# Substitutions in a minibinder against a Filobasidiaceae thioesterase domain-containing protein

Target, a thioesterase domain-containing protein from Filobasidiaceae (possibly a single domain of it): MSANASSNPRPSHSSTDEDSPYTLSLAHHRRSTTVSPIYGFLLRSLIPQHSTTRGTSISHLTLAPEHLNSAGSIHGSVSATIVDWASGNALATMGSGSGASVDMHVTFLNKAKLGEVVEVRGIVDKLGRRMAFTRVEVKRVSDGELVVTAIHTKIVG

Starting design, a 79-residue minibinder: SKEMAKLKKLFYAQMKKKGYKTKLQQQAGKEIMEDFEDAAKDPKLEGEALQLLDKIIKDDKLFKKAFKLMMEAIEKDQQ

Structure prediction before any mutation:
């Protein structure tokens, strides 16, 4: 029987905490930012949150110069990269591999500037036998305004 | 839905037109349609599912990609 160590941190030789959604999110973040240069460069400083649950990945990113376009706001390509990463991270919280993208639709709603913290929420709406239907929301932490919404459909295997 | 039934008919017609006849191709087509049909049962996903399925039917490159990915997943599962 797996021990519930997530609420009471203590030394343990049990493997039960490695399977929590948060632990799976951390592992995916570590691996993805290690093996992928674009994720490493843009998302190394992203911090997965303990509020992550199965199928819902929650992370924070503080915007730095590498994230900004010439107007000083989050670059659209960075937003799309976050969307791609967040879907994979959300799937990882369910024990799923990242699979391959079939379709991604990104809607850009608001600016986010240097030093602002954005909350990245990846949500698996449906994990079918092979297809995953996901969405991503990126909000400014300061006022809760949506920066980006997206839908992202994948085949996972 | 009536829309999903229409797209399902078109999807299988496209498989026939393209000569997707192997057991693996037939299984992949069945699984693609089952996942779309299942997603469409959720009112929040129905529009997205219909739109993407229509796009897959109409774009030869996307059709081929969806089948390639699905067949790879099926083969991996059968090892």
């Amino acid at each position: 029987m797996s021990a519930n160590a997530s609420s009471n941190p203590r030394p343990s030789h049990s493997s039960t905490d490695e399977d929590s959604p948060y632990t799976l999110s951390l592992a995916h973040h570590r691996r993805s930012t290690t093996v992928s240069p674009i994720y490493g460069f843009l998302l190394r400083s992203l911090i997965p949150q303990h509020s992550t649950t199965r199928g819902t990945s929650i992370s924070h990113l503080t915007l730095a110069p590498e994230h900004l376009n010439s107007a000083g706001s989050i670059h659209g390509s960075v937003s799309a990269t976050i969307v791609d990463w967040a879907s994979g991270n959300a799937l990882a919280t369910m024990g799923s591999g990242s699979g391959a993208s079939v379709d991604m639709h990104v809607t850009f709603l608001n600016k986010a500037k240097l030093g602002e913290v954005v909350e990245v929420r990846g949500i698996v709406d449906k994990l079918g036998r092979r297809m995953a239907f996901t969405r991503v929301e990126v909000k400014r932490v300061s006022d809760g305004e949506l920066v980006v919404t997206a839908i992202h459909t994948k085949i996972v295997g | 839905s009536k829309e999903m039934a229409k797209l399902k008919k078109l999807f299988y017609a496209q498989m026939k037109k393209k000569g997707y006849k192997t057991k693996l191709q037939q299984q992949a087509g069945k699984e693609i349609m089952e996942d779309f049909e299942d997603a469409a049962k959720d009112p929040k996903l129905e529009g997205e599912a219909l739109q993407l399925l229509d796009k897959i039917i109409k774009d030869d490159k996307l059709f081929k990609k969806a089948f390639k990915l699905m067949m790879e997943a099926i083969e991996k599962d059968q090892q």

All structures and binding effects described here were computed rather than measured, and experiments might show otherwise.

1. The first variant introduced F36Y into the starting design, which served as the initial reference. Binder F36, in helix 2, lay against target M131 and F133. Predicted affinity was much lower, and the substitution was dropped. The complex could not be modelled with confidence. Tyrosine adds only a hydroxyl, but a polar group may be costly to accommodate against these nonpolar side chains.

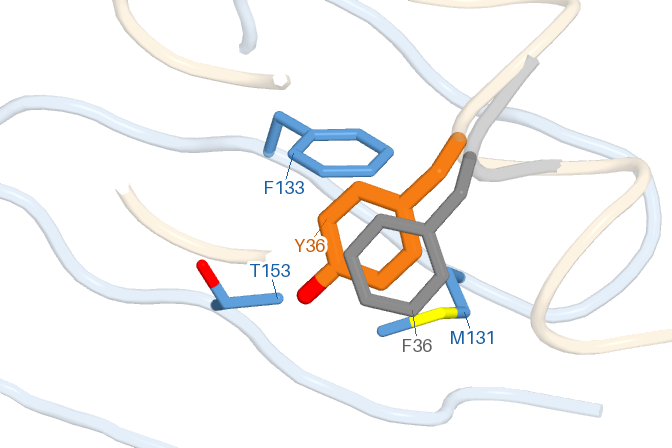
F36Y with target M131, F133 and T153; in the close-ups, the old side chain is gray, the new one orange and target residues blue. Throughout, dashed lines are the polar contacts of just the one model drawn; the discussion ignores those that don't recur across predictions.

2. A39L and I74T were made together. Binder A39, in helix 2, touched target F133, and I74, in helix 4, rested on target R130. The pair ranked far worse than the reference. No reliable binding arrangement emerged. Leucine may have crowded the space held by alanine, or threonine may have offered too little nonpolar surface to the arginine; the effects could not be separated.

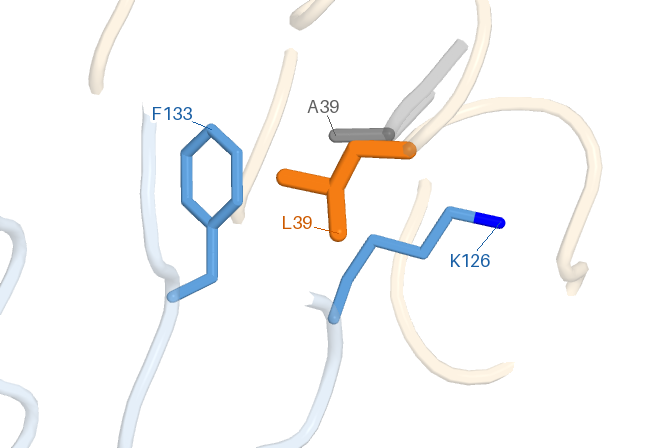
A39L with target K126 and F133.

3. This variant combined D38A, at a helix 2 residue that formed a salt bridge with target K126, and L52F, at a helix 3 residue that packed against target D103 and T153. Predicted binding was much weaker. A38 only grazed K126, whereas F52 kept the leucine's partners and reached target V102, as did binder L62. The lost charge pair or the bulkier ring could have been responsible.

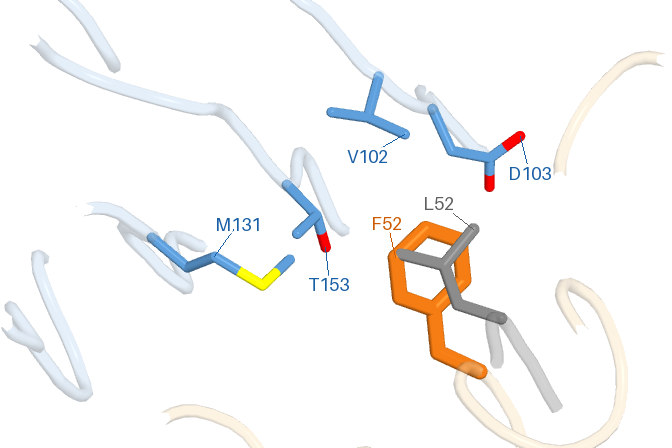
L52F with target V102, D103, M131 and T153.

4. L69Y replaced a helix 4 leucine lying against target A100 and I155. The variant came out far behind in the prediction. Tyrosine touched the same residues, so the contacts did not explain the drop. A rigid ring with a polar tip may fit this small aliphatic patch less well than leucine.

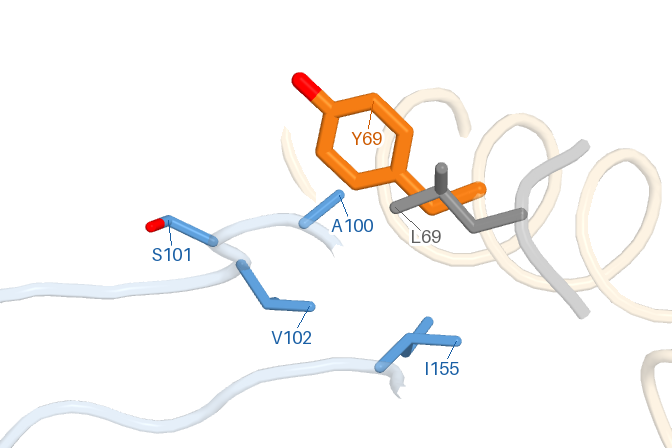
L69Y with target A100, S101, V102 and I155.

5. E31V was paired with M70F. Binder E31, in helix 2, packed against target R129 and formed salt bridges with it and target R130; binder M70, in helix 4, also lay against R130. The result was expected to be a much weaker binder, and its placement on the target was uncertain. Valine cannot pair with the arginines of this loop, and phenylalanine is less adaptable than methionine, so either could have contributed.

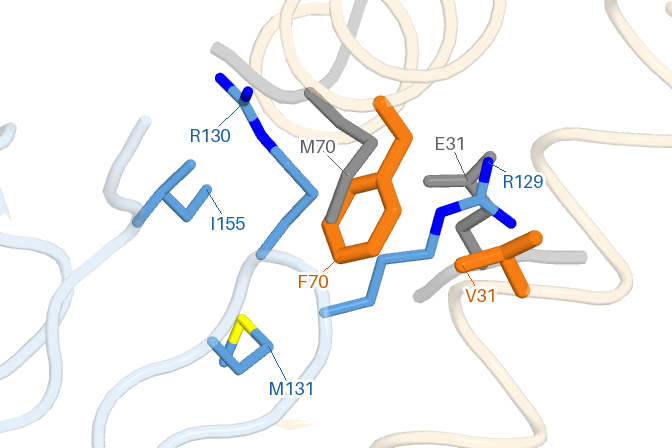
M70F and E31V with target R129, R130, M131 and I155.

6. I74W put the largest side chain in place of the isoleucine resting on target R130. Predicted affinity was lower. W74 made no lasting contact with the target, and binder D77 lost its salt bridge to R130. Binder I32 now touched R130, D35 no longer packed against target R129, and E48 came near the like-charged target D103. The indole probably fitted poorly and shifted the binder.

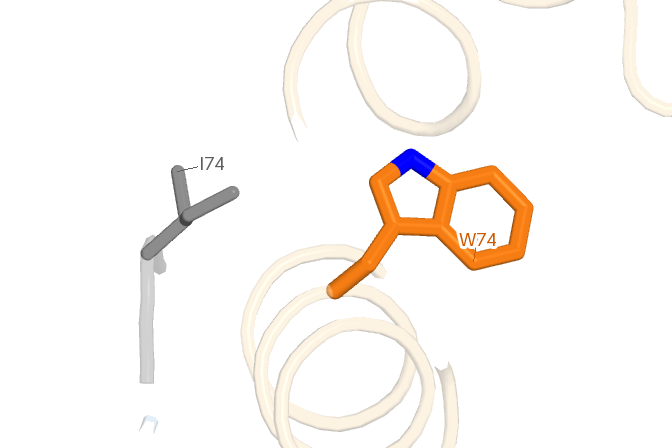
I74W, with the old binder superimposed on the new pose and no target residue near enough to be drawn.

7. D35V and D77E altered two acidic residues. Binder D35, in helix 2, packed against target G128, R129 and M131 and hydrogen-bonded to the backbone of R129, R130 and M131; binder D77, in helix 4, formed a salt bridge with R130. The variant ranked far worse and gave no dependable model of the complex. Valine's side chain cannot accept hydrogen bonds, making D35V the likelier cause, although the longer glutamate was not tested alone.

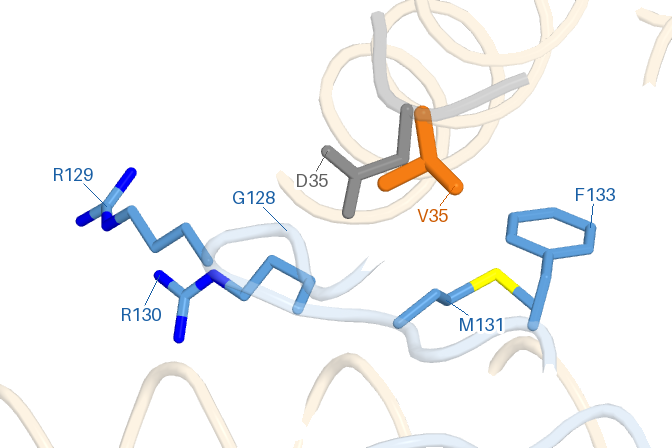
D35V with target G128, R129, R130, M131 and F133.

8. F36R exchanged the ring lying on target M131 and F133 for a long, positively charged side chain. Predicted binding was far weaker, and the binder's position could not be established. Arginine would bring charge into a nonpolar contact close to an already basic target loop. As with tyrosine, the site appeared to tolerate added polarity poorly.

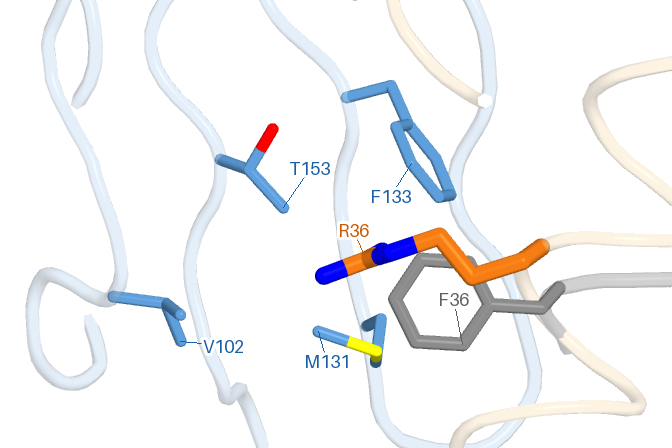
F36R with target V102, M131, F133 and T153.

9. E48I changed a helix 3 glutamate that touched target I151 and hydrogen-bonded to target T153. The variant came out behind in the prediction. Isoleucine retained the I151 contact but not the hydrogen bond. Elsewhere, binder K44 paired with target D125 and A73 met target R130, while D35 lost its packing against target G128 and R129. The missing polar contact or the looser fit at the loop may have outweighed the gains.

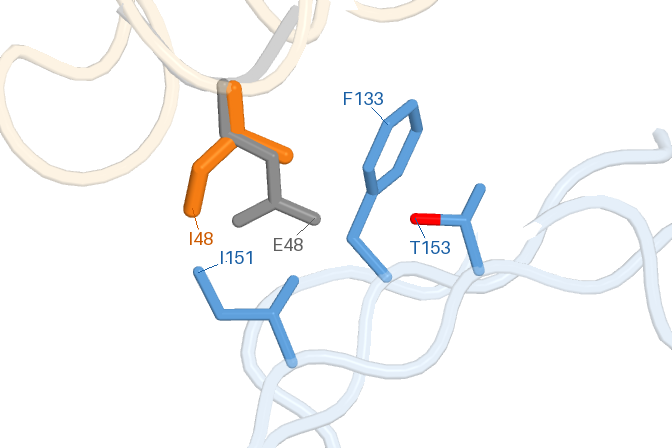
E48I with target F133, I151 and T153.

10. A39V enlarged the helix 2 alanine that touched target F133. Predicted affinity was higher, and this variant became the reference. V39 packed against both F133 and target K126, while binder L45 lost contact with K126. Binder L62 and M70 gained contacts with target V102 and M131, respectively. Valine probably filled a small gap between the aromatic ring and the lysine's aliphatic stem.

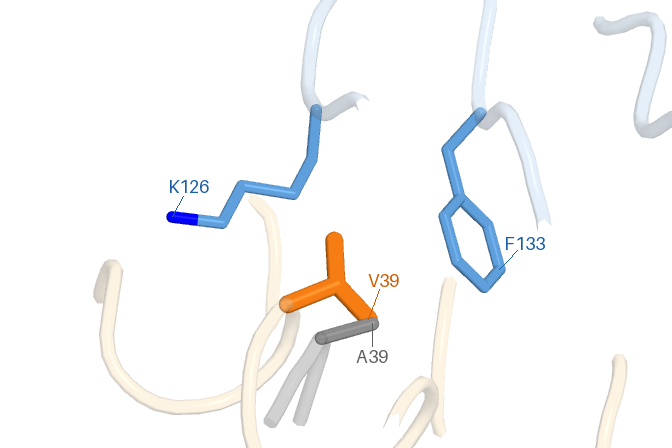
A39V with target K126 and F133.

11. Q51K placed a positive charge in helix 3, where the glutamine had no persistent target contact. The variant ranked better and was carried forward. K51 made no lasting contact either, but binder E48 no longer sat close to the like-charged target D125. The benefit may have been indirect: a lysine one helical turn from E48 could offset its charge or draw it away.

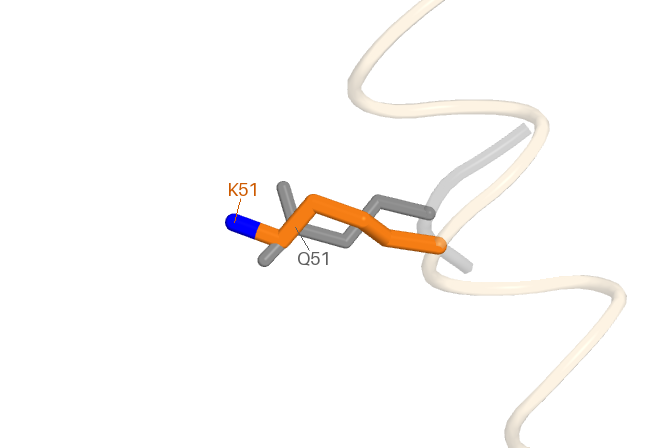
Q51K, with no target residue near enough to be drawn.

12. M70Y replaced the helix 4 methionine, which in the current reference touched target R130, M131 and I155. Predicted binding was much weaker. Tyrosine kept these partners, but binder D35 lost its contact with target G128 and its hydrogen bond to the M131 backbone, and binder I74 left R130. Binder L52 and A73 gained contacts with target V102 and R130, respectively. The rigid ring may have pushed the binder off the loop, consistent with the earlier variant containing M70F.

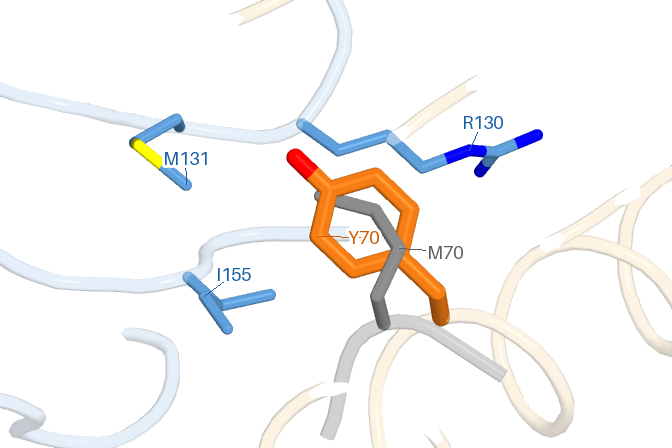
M70Y with target R130, M131 and I155.

13. K65R and F67M were introduced together in helix 4. Binder K65 hydrogen-bonded to the backbone of target S101, whereas F67 had no regular partner on the target. The variant was expected to be a stronger binder and became the reference. R65 preserved the hydrogen bond, M67 stayed out of the interface, and a backbone hydrogen bond from binder A73 to target R130 disappeared. These contacts did not account for the gain, and neither substitution could be credited alone.

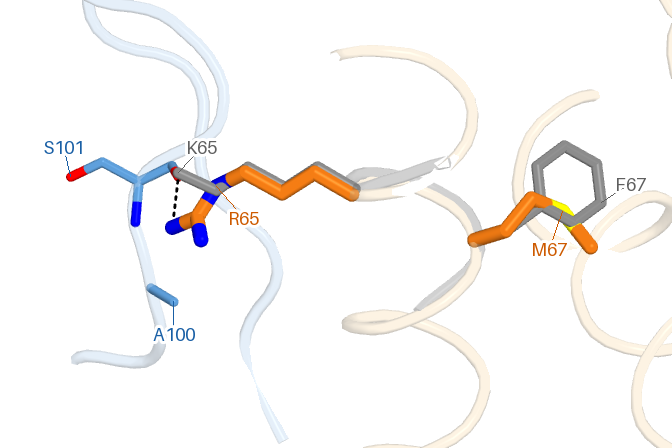
K65R and F67M with target A100 and S101.

14. I74L swapped the isoleucine against target R130 for its isomer. The variant came out behind in the prediction, so isoleucine stayed. Leucine still packed against R130, and the contacts offered no explanation. Because size and polarity were essentially unchanged, the position of the side-chain branch may have mattered.

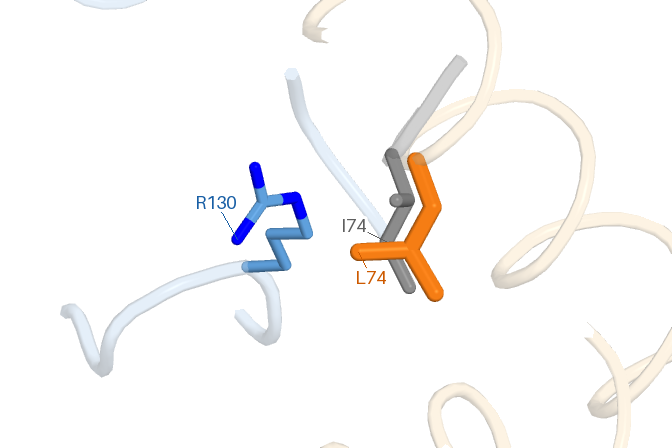
I74L with target R130.

15. V39I was combined with E48S. Binder V39 lay against target K126 and F133, and E48 at this stage only packed against target I151. Predicted affinity was far lower. I39 kept the valine's partners, while the short serine scarcely reached I151. That lost packing may have mattered, as may crowding at position 39, which would fit the variant containing A39L; neither larger residue was tested alone.

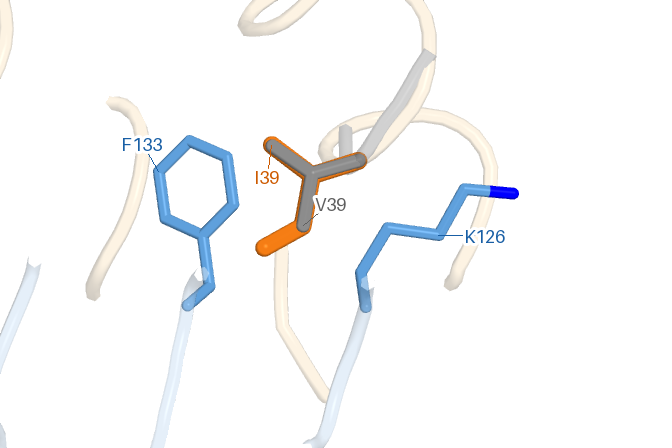
V39I with target K126 and F133.

16. This variant carried I56F and I74Q. Binder I56, in helix 3, only brushed target V102, and I74 rested on target R130. It ranked far worse than the reference. F56 packed against V102 and target M131, Q74 made little contact with R130, and binder E31 gained packing against R130. The loss of isoleucine at 74 plausibly contributed, given the other results there, but the new ring may also have crowded the interface.

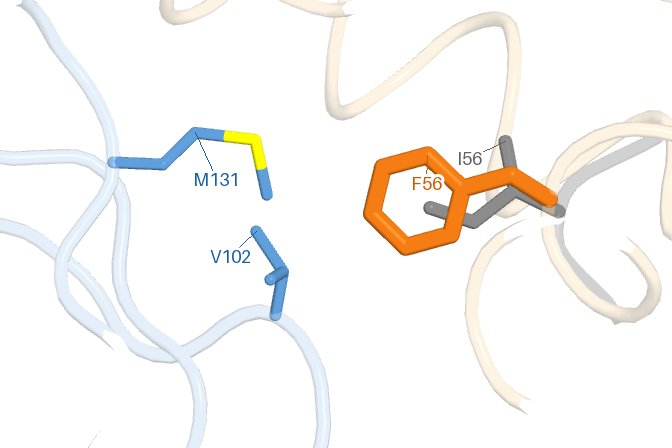
I56F with target V102 and M131.

17. F36Y was tested again, now in the reference carrying A39V, Q51K, K65R and F67M, where F36 still lay against target M131 and F133. Predicted binding was again much weaker. This time tyrosine was modelled against the same partners, and binder I32 gained contact with M131, but binder L52 lost its packing against target D103 and T153. Accommodating the hydroxyl may have displaced the neighboring helix 3.

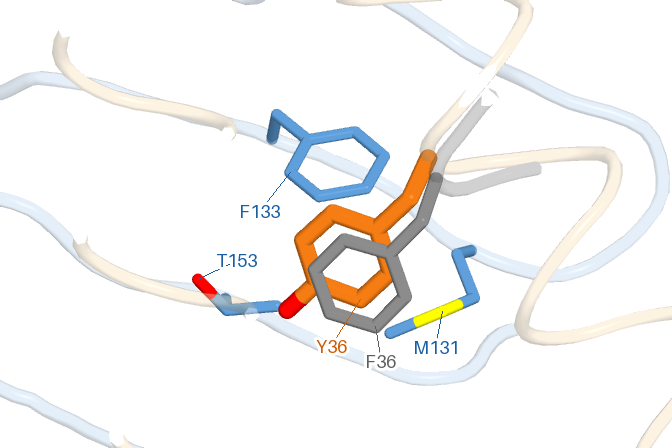
F36Y with target M131, F133 and T153.

18. F36L put a smaller aliphatic side chain in place of the ring touching target M131 and F133. The variant was expected to be a weaker binder and was not kept. L36 retained the F133 contact but lost M131. Leucine preserved the nonpolar character that tyrosine and arginine had compromised, yet seemed too small to span the patch.

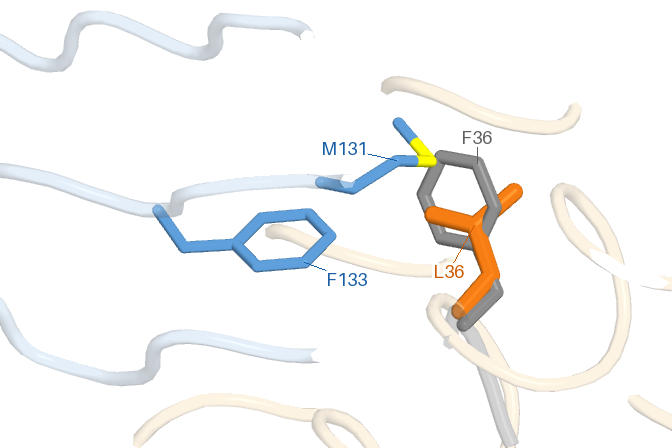
F36L with target M131 and F133.

The best design overall was variant 13, carrying A39V, Q51K, K65R and F67M. It ranked far better than the starting design, and its interface was predicted with confidence.

Final design: SKEMAKLKKLFYAQMKKKGYKTKLQQQAGKEIMEDFEDVAKDPKLEGEALKLLDKIIKDDKLFKRAMKLMMEAIEKDQQ

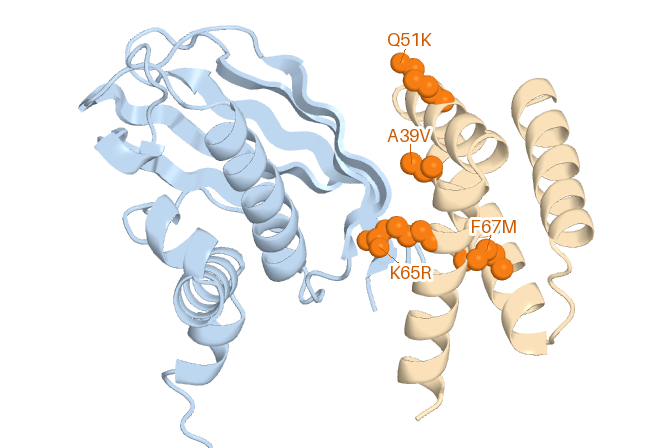
The whole final complex, with the target pale blue, the binder pale orange and side chains that differ from the start as orange spheres.

Taken together, the predictions favored a closely fitted nonpolar center surrounded by complementary charges. Against target M131 and F133, binder position 36 did best with phenylalanine, and position 39 with a compact valine that also reached target K126. Leucine at 69 suited target A100 and I155, flexible methionine at 70 suited target R130 and I155, and isoleucine at 74 outperformed both leucine and tryptophan beside R130. Binder L45, L52 and L62 added packing against target D125, D103 and T153, and V102, respectively.

Around this center, the favored design met the target's basic loop with acidic residues: binder D35 held the backbone from R129 to M131, E31 paired with R129 and R130, and D77 with R130. Nearby, binder D38 paired with target K126. These acids were altered only in double substitutions, so their individual importance remained an inference. Elsewhere, the predictions favored glutamate at 48 against target I151 and lysine at 51 just outside the interface. The best design also kept binder K55 opposite target D103 and carried R65, a hydrogen-bond donor to the target S101 backbone, together with M67.

The predictions argued against added polarity or reduced size at position 36, against large rings at 69, 70 and 74, and, less certainly, against removing interface acids, exceeding valine's size at 39 or placing phenylalanine at 52 or 56. Additional contacts alone did not ensure stronger predicted binding; the improvements came from modest substitutions that left the main packing and salt bridges in place.